Reshaping a nanobody against Brucella glutaredoxin

The nanobody covers a patch of Brucella glutaredoxin made up of a helix, the loop that follows it and the edge of a nearby strand.

Target sequence: MTHTSTPHILIYTTPTCPDCHALKRWLSEQGLSYEERDLSEPEIAEEAKARTGVRVAPITIVGSEIFYGTFVRQKPGLLKALGLNDGL

Starting nanobody: EVQLVESGGGLVQPGGSLTLSCAASGSTSSINNMAWYRQAPGKKRELVAGIFGSGGTYYMDSVKGRFTISRDNAKNSVYLQMNSLRAEDTAVYYCAAYVPLPTYIRLYWGQGTLVTVSS

Modelled complex:
Amino acid sequence: MTHTSTPHILIYTTPTCPDCHALKRWLSEQGLSYEERDLSEPEIAEEAKARTGVRVAPITIVGSEIFYGTFVRQKPGLLKALGLNDGL
Amino acid sequence: EVQLVESGGGLVQPGGSLTLSCAASGSTSSINNMAWYRQAPGKKRELVAGIFGSGGTYYMDSVKGRFTISRDNAKNSVYLQMNSLRAEDTAVYYCAAYVPLPTYIRLYWGQGTLVTVSS
């Protein structure tokens, strides 16, 4: 299914997180913009826990869905939530 | 399949108080965290206060000391006590419920309740 809508994407990351770099690279390759917040800041870590129940980067929020864990584990759900086809 | 119904919004003067209520129905045993968000005209929806399944709380800086979130698990309800209200608190307030699923967390939203702070 080809789908052109691009919902708002919010990510929580840390500067030294390899999966965070992989996530951001992938989003950029898809032409997707995102809002990024730094989980290494204590107030942001508390915010992330309140918004998601998760404190470990990367965290990706797309619409009403919150994805967490490694980028590889998040990717199948992100493709579905963003209306993208695997292998495009 | 969680439904959320907010109530308690209205028009209030600066310095006044309101209590917002949110009742959850449906698969309520699946709910972990609950929260209040708000969205002012032309602005992004922002997290105002949250309450964890464990009972801990979170508040955005601008509402700390003025707003209190609480939860009644027996009634599947969350409340937001808003005191010392200011014009900048004017917004549509949304209740949110967080449901963990095997590979992601699903958010459920209410329809919103309008709070207007104006003289």
């Amino acid at each position: 299914m080809t789908h052109t809508s691009t919902p708002h994407i919010l990510i929580y990351t840390t500067p030294t997180c390899p999966d965070c770099h992989a996530l951001k690279r992938w989003l950029s390759e898809q032409g997707l913009s995102y809002e990024e917040r730094d989980l290494s800041e204590p107030e942001i870590a508390e915010e992330a826990k309140a918004r998601t129940g998760v404190r470990v980067a990367p965290i990706t929020i797309v619409g009403s869905e919150i994805f967490y864990g490694t980028f590889v584990r998040q990717k199948p759900g992100l493709l579905k939530a963003l209306g993208l086809n695997d292998g495009l | 399949e969680v439904q959320l119904v907010e109530s308690g919004g209205g028009l209030v003067q600066p310095g006044g108080s309101l209590t917002l209520s949110c009742a959850a129905s449906g698969s309520t045993s699946s709910i972990n965290n609950m929260a209040w968000y708000r969205q002012a005209p032309g602005k992004k929806r922002e997290l105002v206060a949250g309450i964890f399944g464990s009972g801990g709380t979170y508040y955005m800086d601008s509402v700390k000391g003025r707003f209190t979130i609480s939860r009644d698990n027996a009634k599947n309800s969350v409340y937001l006590q808003m005191n010392s209200l200011r014009a900048e608190d004017t917004a549509v307030y949304y209740c949110a419920a967080y449901v963990p699923l095997p590979t992601y967390i699903r958010l459920y939203w209410g329809q919103g309740t309008l709070v207007t702070v104006s003289s």

All structures and binding changes here are computed, and none is confirmed by measurement. Numbering runs sequentially along each chain, without an antibody scheme. Each round swaps binder residues in the reference, the best design so far, and only an improvement is carried forward.

Q: Binder L107, in CDR3, rests against target S64 and I66 and shares a backbone hydrogen bond with S64. Which direction does binding move with L107D?

A: Downward, by prediction, with no reliable pose. A negative charge may be unwelcome so near target E65.

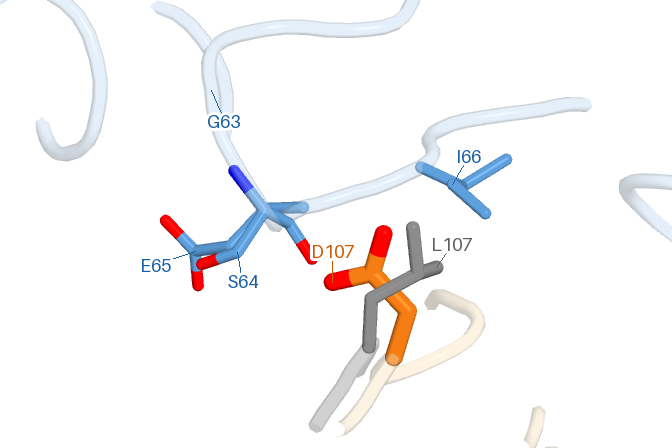
L107D, with the old side chain gray, the new one orange and target G63, S64, E65 and I66 blue. These views use one predicted model apiece and draw its polar contacts as dashes; the text follows the consensus of the predictions, so the two can differ.

Q: Binder Y58, in CDR2, lies against E46 and A50 of the target helix. Does Y58D lose or gain affinity?

A: It loses a great deal of predicted affinity. No clear pose emerges, but trading a broad ring for an acid beside target E46 probably costs packing and adds repulsion.

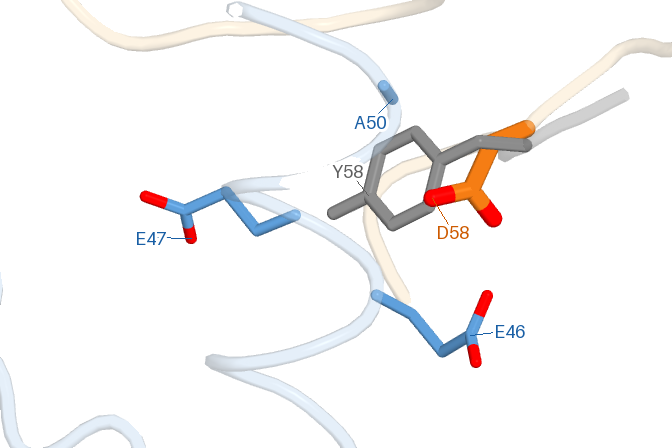
Y58D beside target E46, E47 and A50.

Q: Binder N33 grazes target G53, Y58 covers the helix, and T103 brushes target F67. What do N33L, Y58E and T103S do to engagement?

A: Much weaker engagement is expected, and the pose is uncertain. Another acid at 58 is suspect, though the swaps cannot be separated.

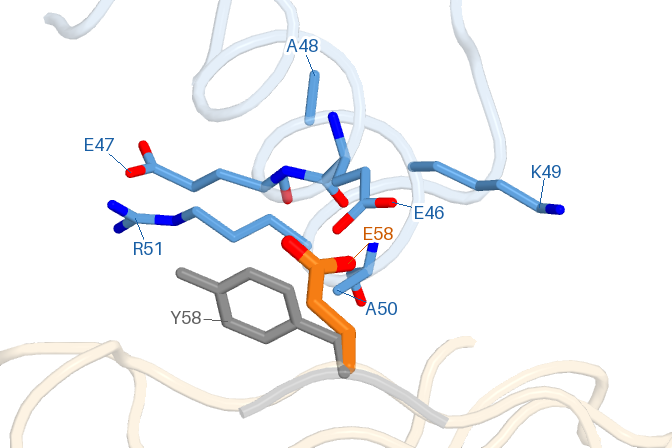
Y58E overlaid on the earlier pose, with target E46 through R51.

Q: Binder S54, in CDR2, makes no lasting contact. Will the target be bound less tightly after S54D?

A: No, about equally tightly in the model. The aspartate also finds no steady partner, and the swap is not kept.

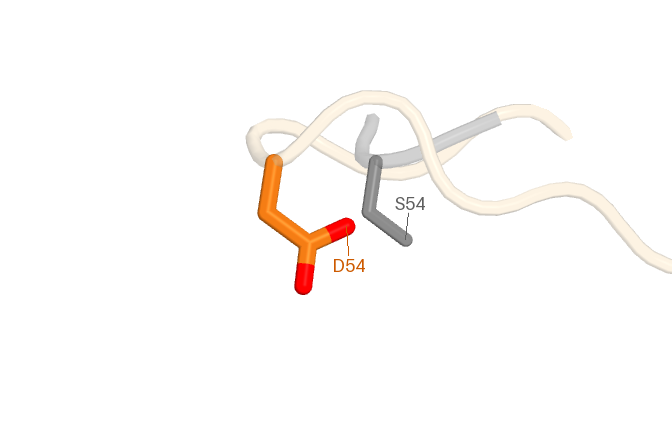
S54D, with no target residue close enough to draw.

Q: Is Y58N, which replaces the ring on target E46 and A50 with a neutral amide, a downgrade?

A: Yes, a large predicted downgrade, without a dependable pose. Since asparagine is uncharged, losing the tyrosine seems harmful in itself.

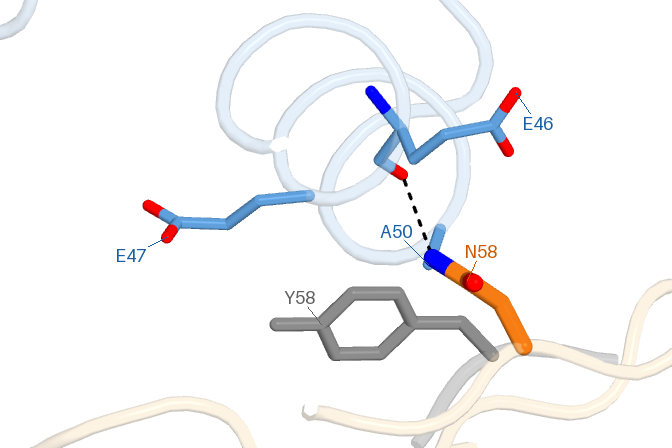
Y58N beside target E46, E47 and A50.

Q: Binder I105 pairs its backbone with target I66 and leans on target I66 and Y68. Binder L107 also meets I66, while Y58 covers the helix. Which way does binding move with Y58N, I105H and L107Q?

A: Sharply downward, as computed, and the pose is unresolved. Y58N alone does similar harm, so little is learned about the other swaps.

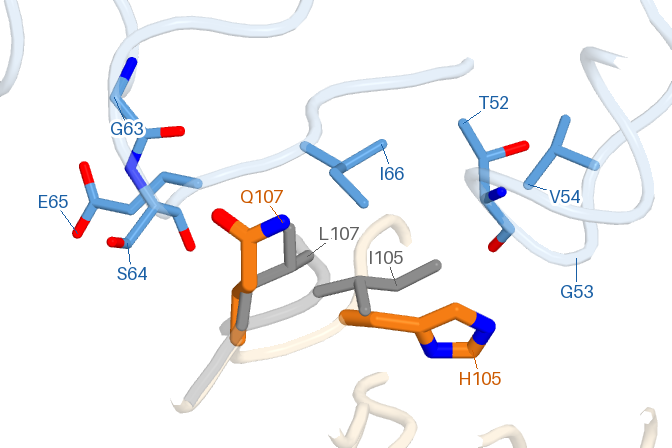
I105H and L107Q overlaid on the earlier pose, near target V54, S64 and I66.

Q: Binder Y104 lies on target E65 and F67, while N33 and T103 skim target G53 and F67, respectively. Do N33H, T103D and Y104R lose or gain affinity?

A: They gain predicted affinity, and all three enter the reference. R104 keeps the packing and adds a salt bridge to target E65, a plausible but unisolated cause. H33 and D103 touch the target only lightly, and binder R106 shifts its packing from target S64 to E65.

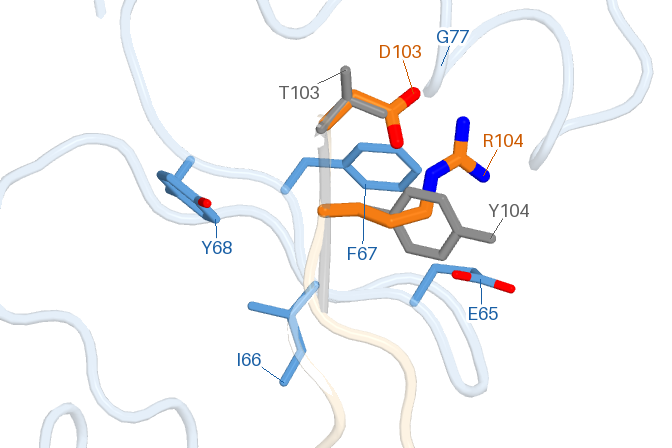
Y104R and T103D with target E65, F67 and neighbours.

Q: Binder H33 brushes target A50, T52 and G53, and R104 bridges to target E65. What follows for engagement from H33F and R104Y?

A: Far weaker engagement is predicted, with no settled pose. Tyrosine cannot form the salt bridge, though phenylalanine at 33 may share the blame.

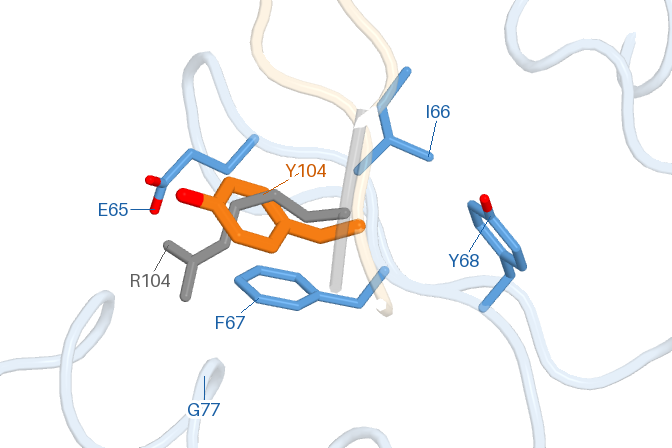
R104Y with target E65, F67 and neighbours.

Q: Will the target be bound less tightly after H33L, given the histidine's light contact with target A50, T52 and G53?

A: Yes, less tightly in the model. Leucine grazes only A50, suggesting that polar histidine better suits the end of the helix.

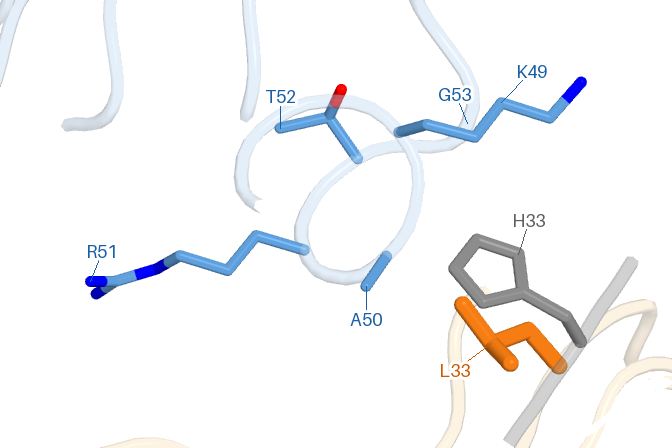
H33L beside target K49 through G53.

Q: Binder I105 nestles against target I66 and Y68. Should I105W be considered a downgrade?

A: Yes, a severe one is predicted. No trustworthy pose remains, perhaps because the double ring is too bulky to let the backbones pair.

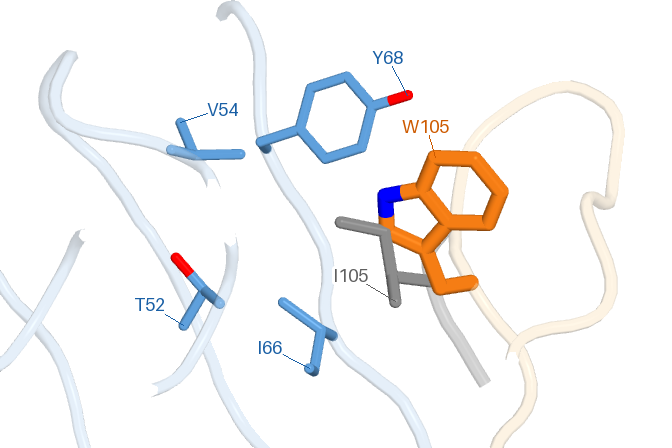
I105W among target T52, V54, I66 and Y68.

Q: Neither binder N32, in CDR1, nor S54 holds a steady contact. Where does binding go with N32G and S54D?

A: Upward, by prediction, and both join the reference. Neither new residue gains a lasting contact, and binder R104 stops packing against target E65 but keeps its salt bridge. The contacts do not explain the gain. S54D was neutral earlier, hinting that glycine helps the loop's shape.

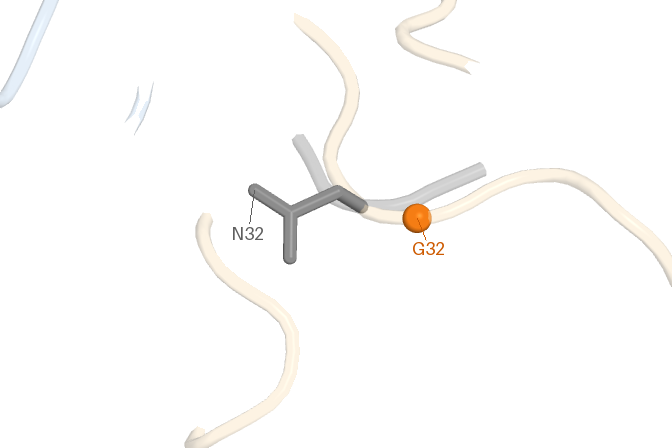
N32G, with no target residue near enough to show.

Q: Binder R106 presses against target E65 and forms a salt bridge with it. Does R106P lose or gain affinity?

A: It loses heavily in the calculation, leaving the pose in doubt. Proline removes the charge and may distort the backbone between binder 105 and 107, which both hydrogen-bond to the target.

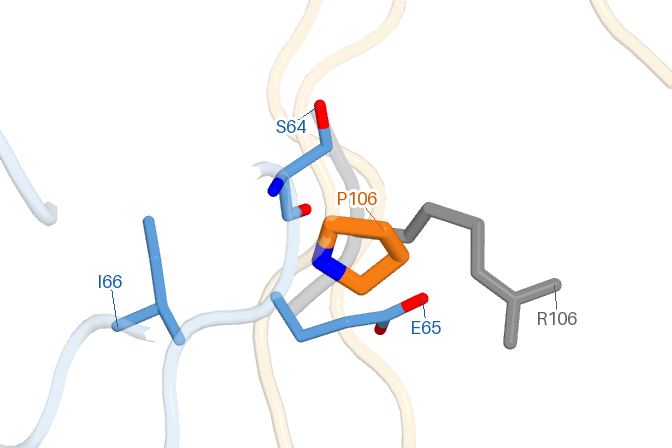
R106P overlaid on the earlier pose, with target S64, E65 and I66.

Q: Binder H33 skims the helix end, R104 meets target E65 and F67, and I105 meets target I66 and Y68. How does engagement respond to H33K, R104Y and I105Y?

A: It is expected to weaken greatly, and no firm pose is found. The lost salt bridge is one possible cause among several.

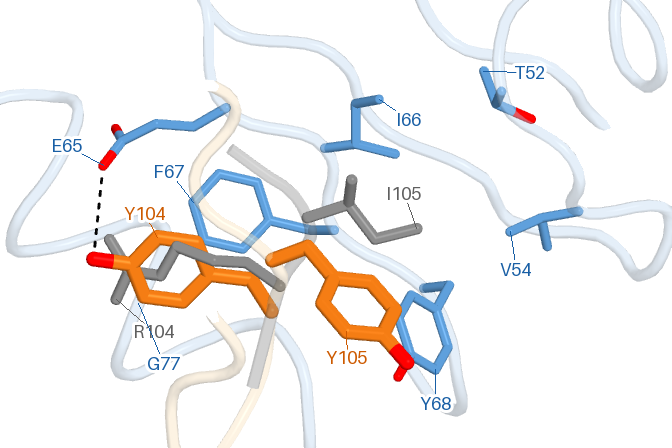
I105Y and R104Y near target V54 and E65 through Y68.

Q: Binder R104 and R106 both pair with target E65, flanking I105 on target I66. Will binding be looser after R104Y, I105Y and R106K?

A: Yes, far looser as modelled, with no convincing pose. Lysine preserves a positive charge, but losing both arginines while enlarging 105 may unsettle this stretch.

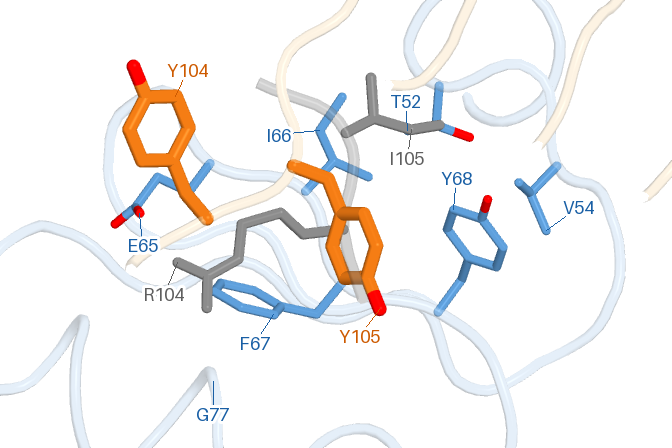
I105Y and R104Y with target E65, I66, F67 and Y68.

Q: Binder H33 lightly meets the helix end, and Y58 rests on target A50. Are H33L and Y58V together a downgrade?

A: Yes, a steep predicted one, with an unclear pose. H33L alone costs less, suggesting that valine cannot replace the ring.

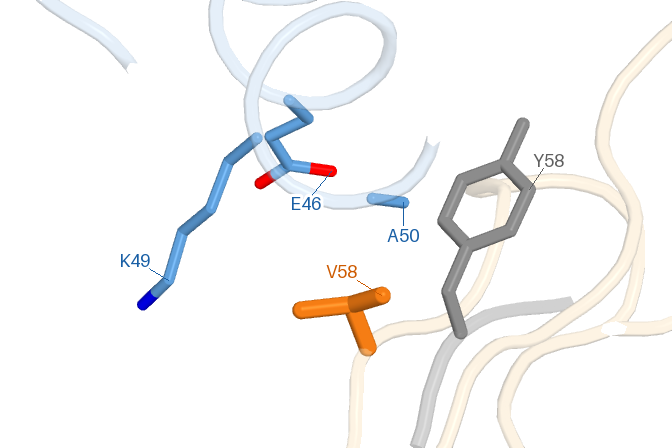
Y58V beside target E46, K49 and A50.

Q: Binder Y98 hydrogen-bonds to the backbone of target R51 and lies against R51 and I66, while I105 contacts target I66 and Y68. Which direction does binding take with Y98N and I105Y?

A: Downward, in the prediction. N98 bonds to the backbone of target T52 instead, and Y105 keeps the old contacts while reaching target V54. Binder L107 leaves target I66, and W109 loses its bond to target S64. Lost packing may outweigh the additions, but neither swap is isolated.

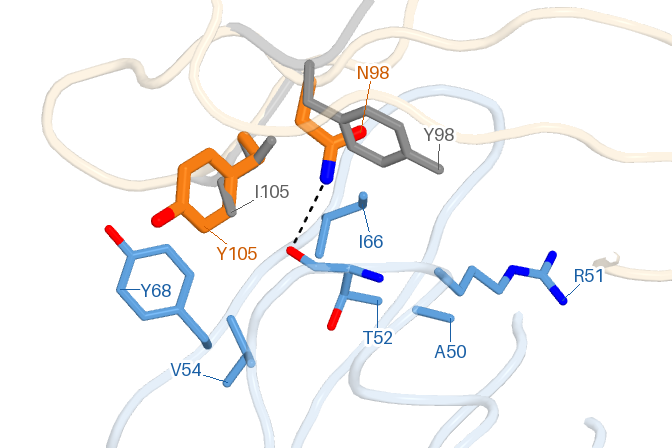
I105Y and Y98N with target R51, T52, V54, I66 and Y68.

Q: Binder F52, in CDR2, covers target K49 and A50. Does F52L gain affinity or lose it?

A: It loses computed affinity. Leucine only just reaches K49, so the ring's breadth probably matters.

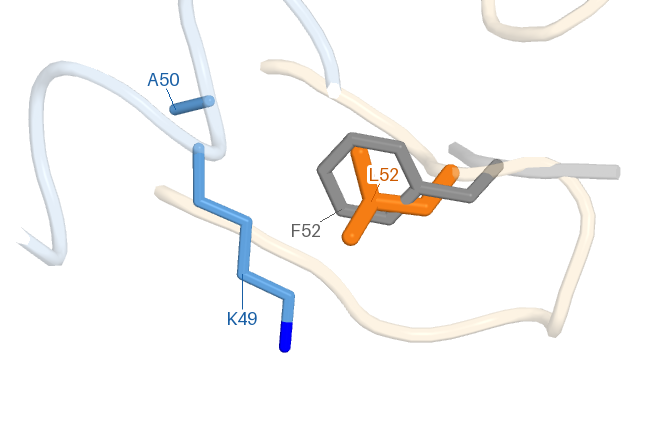
F52L beside target K49 and A50.

Q: Binder L107 sits against target S64 and I66, its backbone paired with S64. What is the consequence of L107S for engagement?

A: Stronger engagement is predicted, and the swap is kept. Serine retains the pairing and adds a hydrogen bond to the S64 backbone. Binder H33 now nestles against target T52, while R106 loses its packing on target E65 and W109 its bond to S64. A small neutral hydrogen-bond donor seems to suit this spot better than leucine or aspartate.

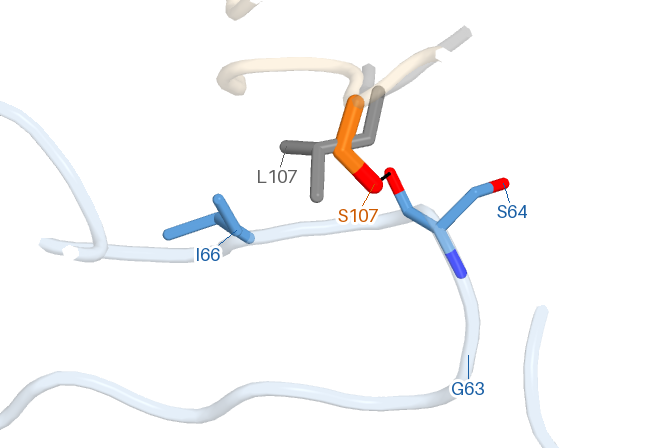
L107S with target G63, S64 and I66.

Q: Binder F52 lies on target K49 and A50, and R104 engages target E65 and F67. Will the target be held less tightly after F52H and R104W?

A: Yes, much less tightly by prediction, and the pose shifts. H52 meets target K49 and G53, while W104 keeps F67 without the salt bridge. Despite new contacts elsewhere, binder L47 and Y58 lose their packing on target A50 and E46, respectively. Either swap could be responsible.

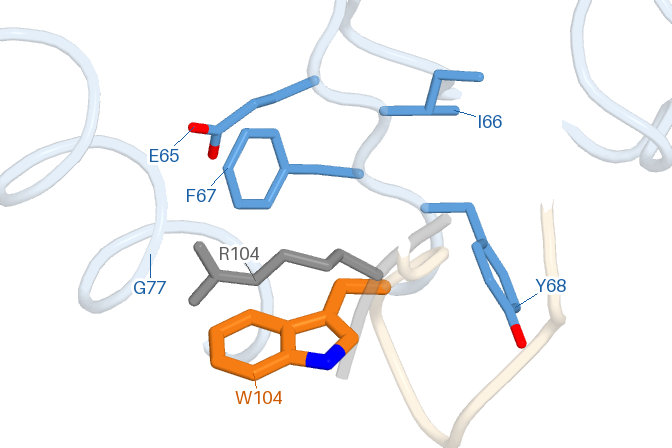
R104W with target E65, F67 and neighbours.

The best design carries N32G, N33H, S54D, T103D, Y104R and L107S. It is predicted to be far better than the start, with moderate confidence in its modelled interface.

Final nanobody: EVQLVESGGGLVQPGGSLTLSCAASGSTSSIGHMAWYRQAPGKKRELVAGIFGDGGTYYMDSVKGRFTISRDNAKNSVYLQMNSLRAEDTAVYYCAAYVPLPDRIRSYWGQGTLVTVSS

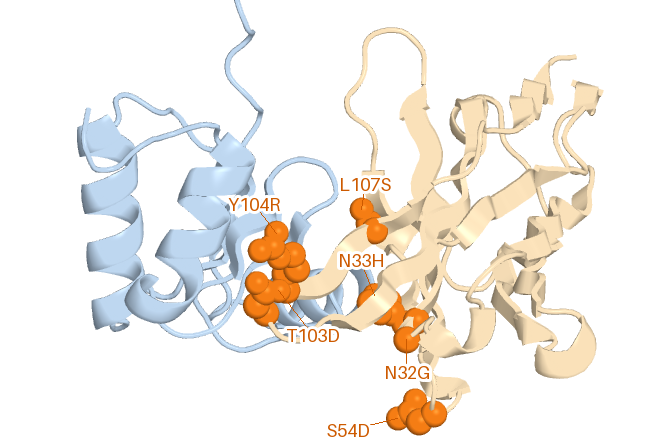
The final complex, with the target pale blue, the binder pale orange and the changed side chains as orange spheres.

Along the target helix, the predictions favor aromatic rings at binder 52 and 58, supported by L47 and Y98, and a histidine at 33 that hydrogen-bonds to the backbone of target A50. Along the strand edge, they favor intact backbone pairing, isoleucine at binder 105, a small hydroxyl at 107, and arginines at 104 and 106 facing target E65. They disfavor small or acidic replacements at binder 58, leucine at 33 or 52, tryptophan at 105, proline at 106 and aspartate at 107. Every variant that gives up R104 also fares much worse, though always alongside other swaps.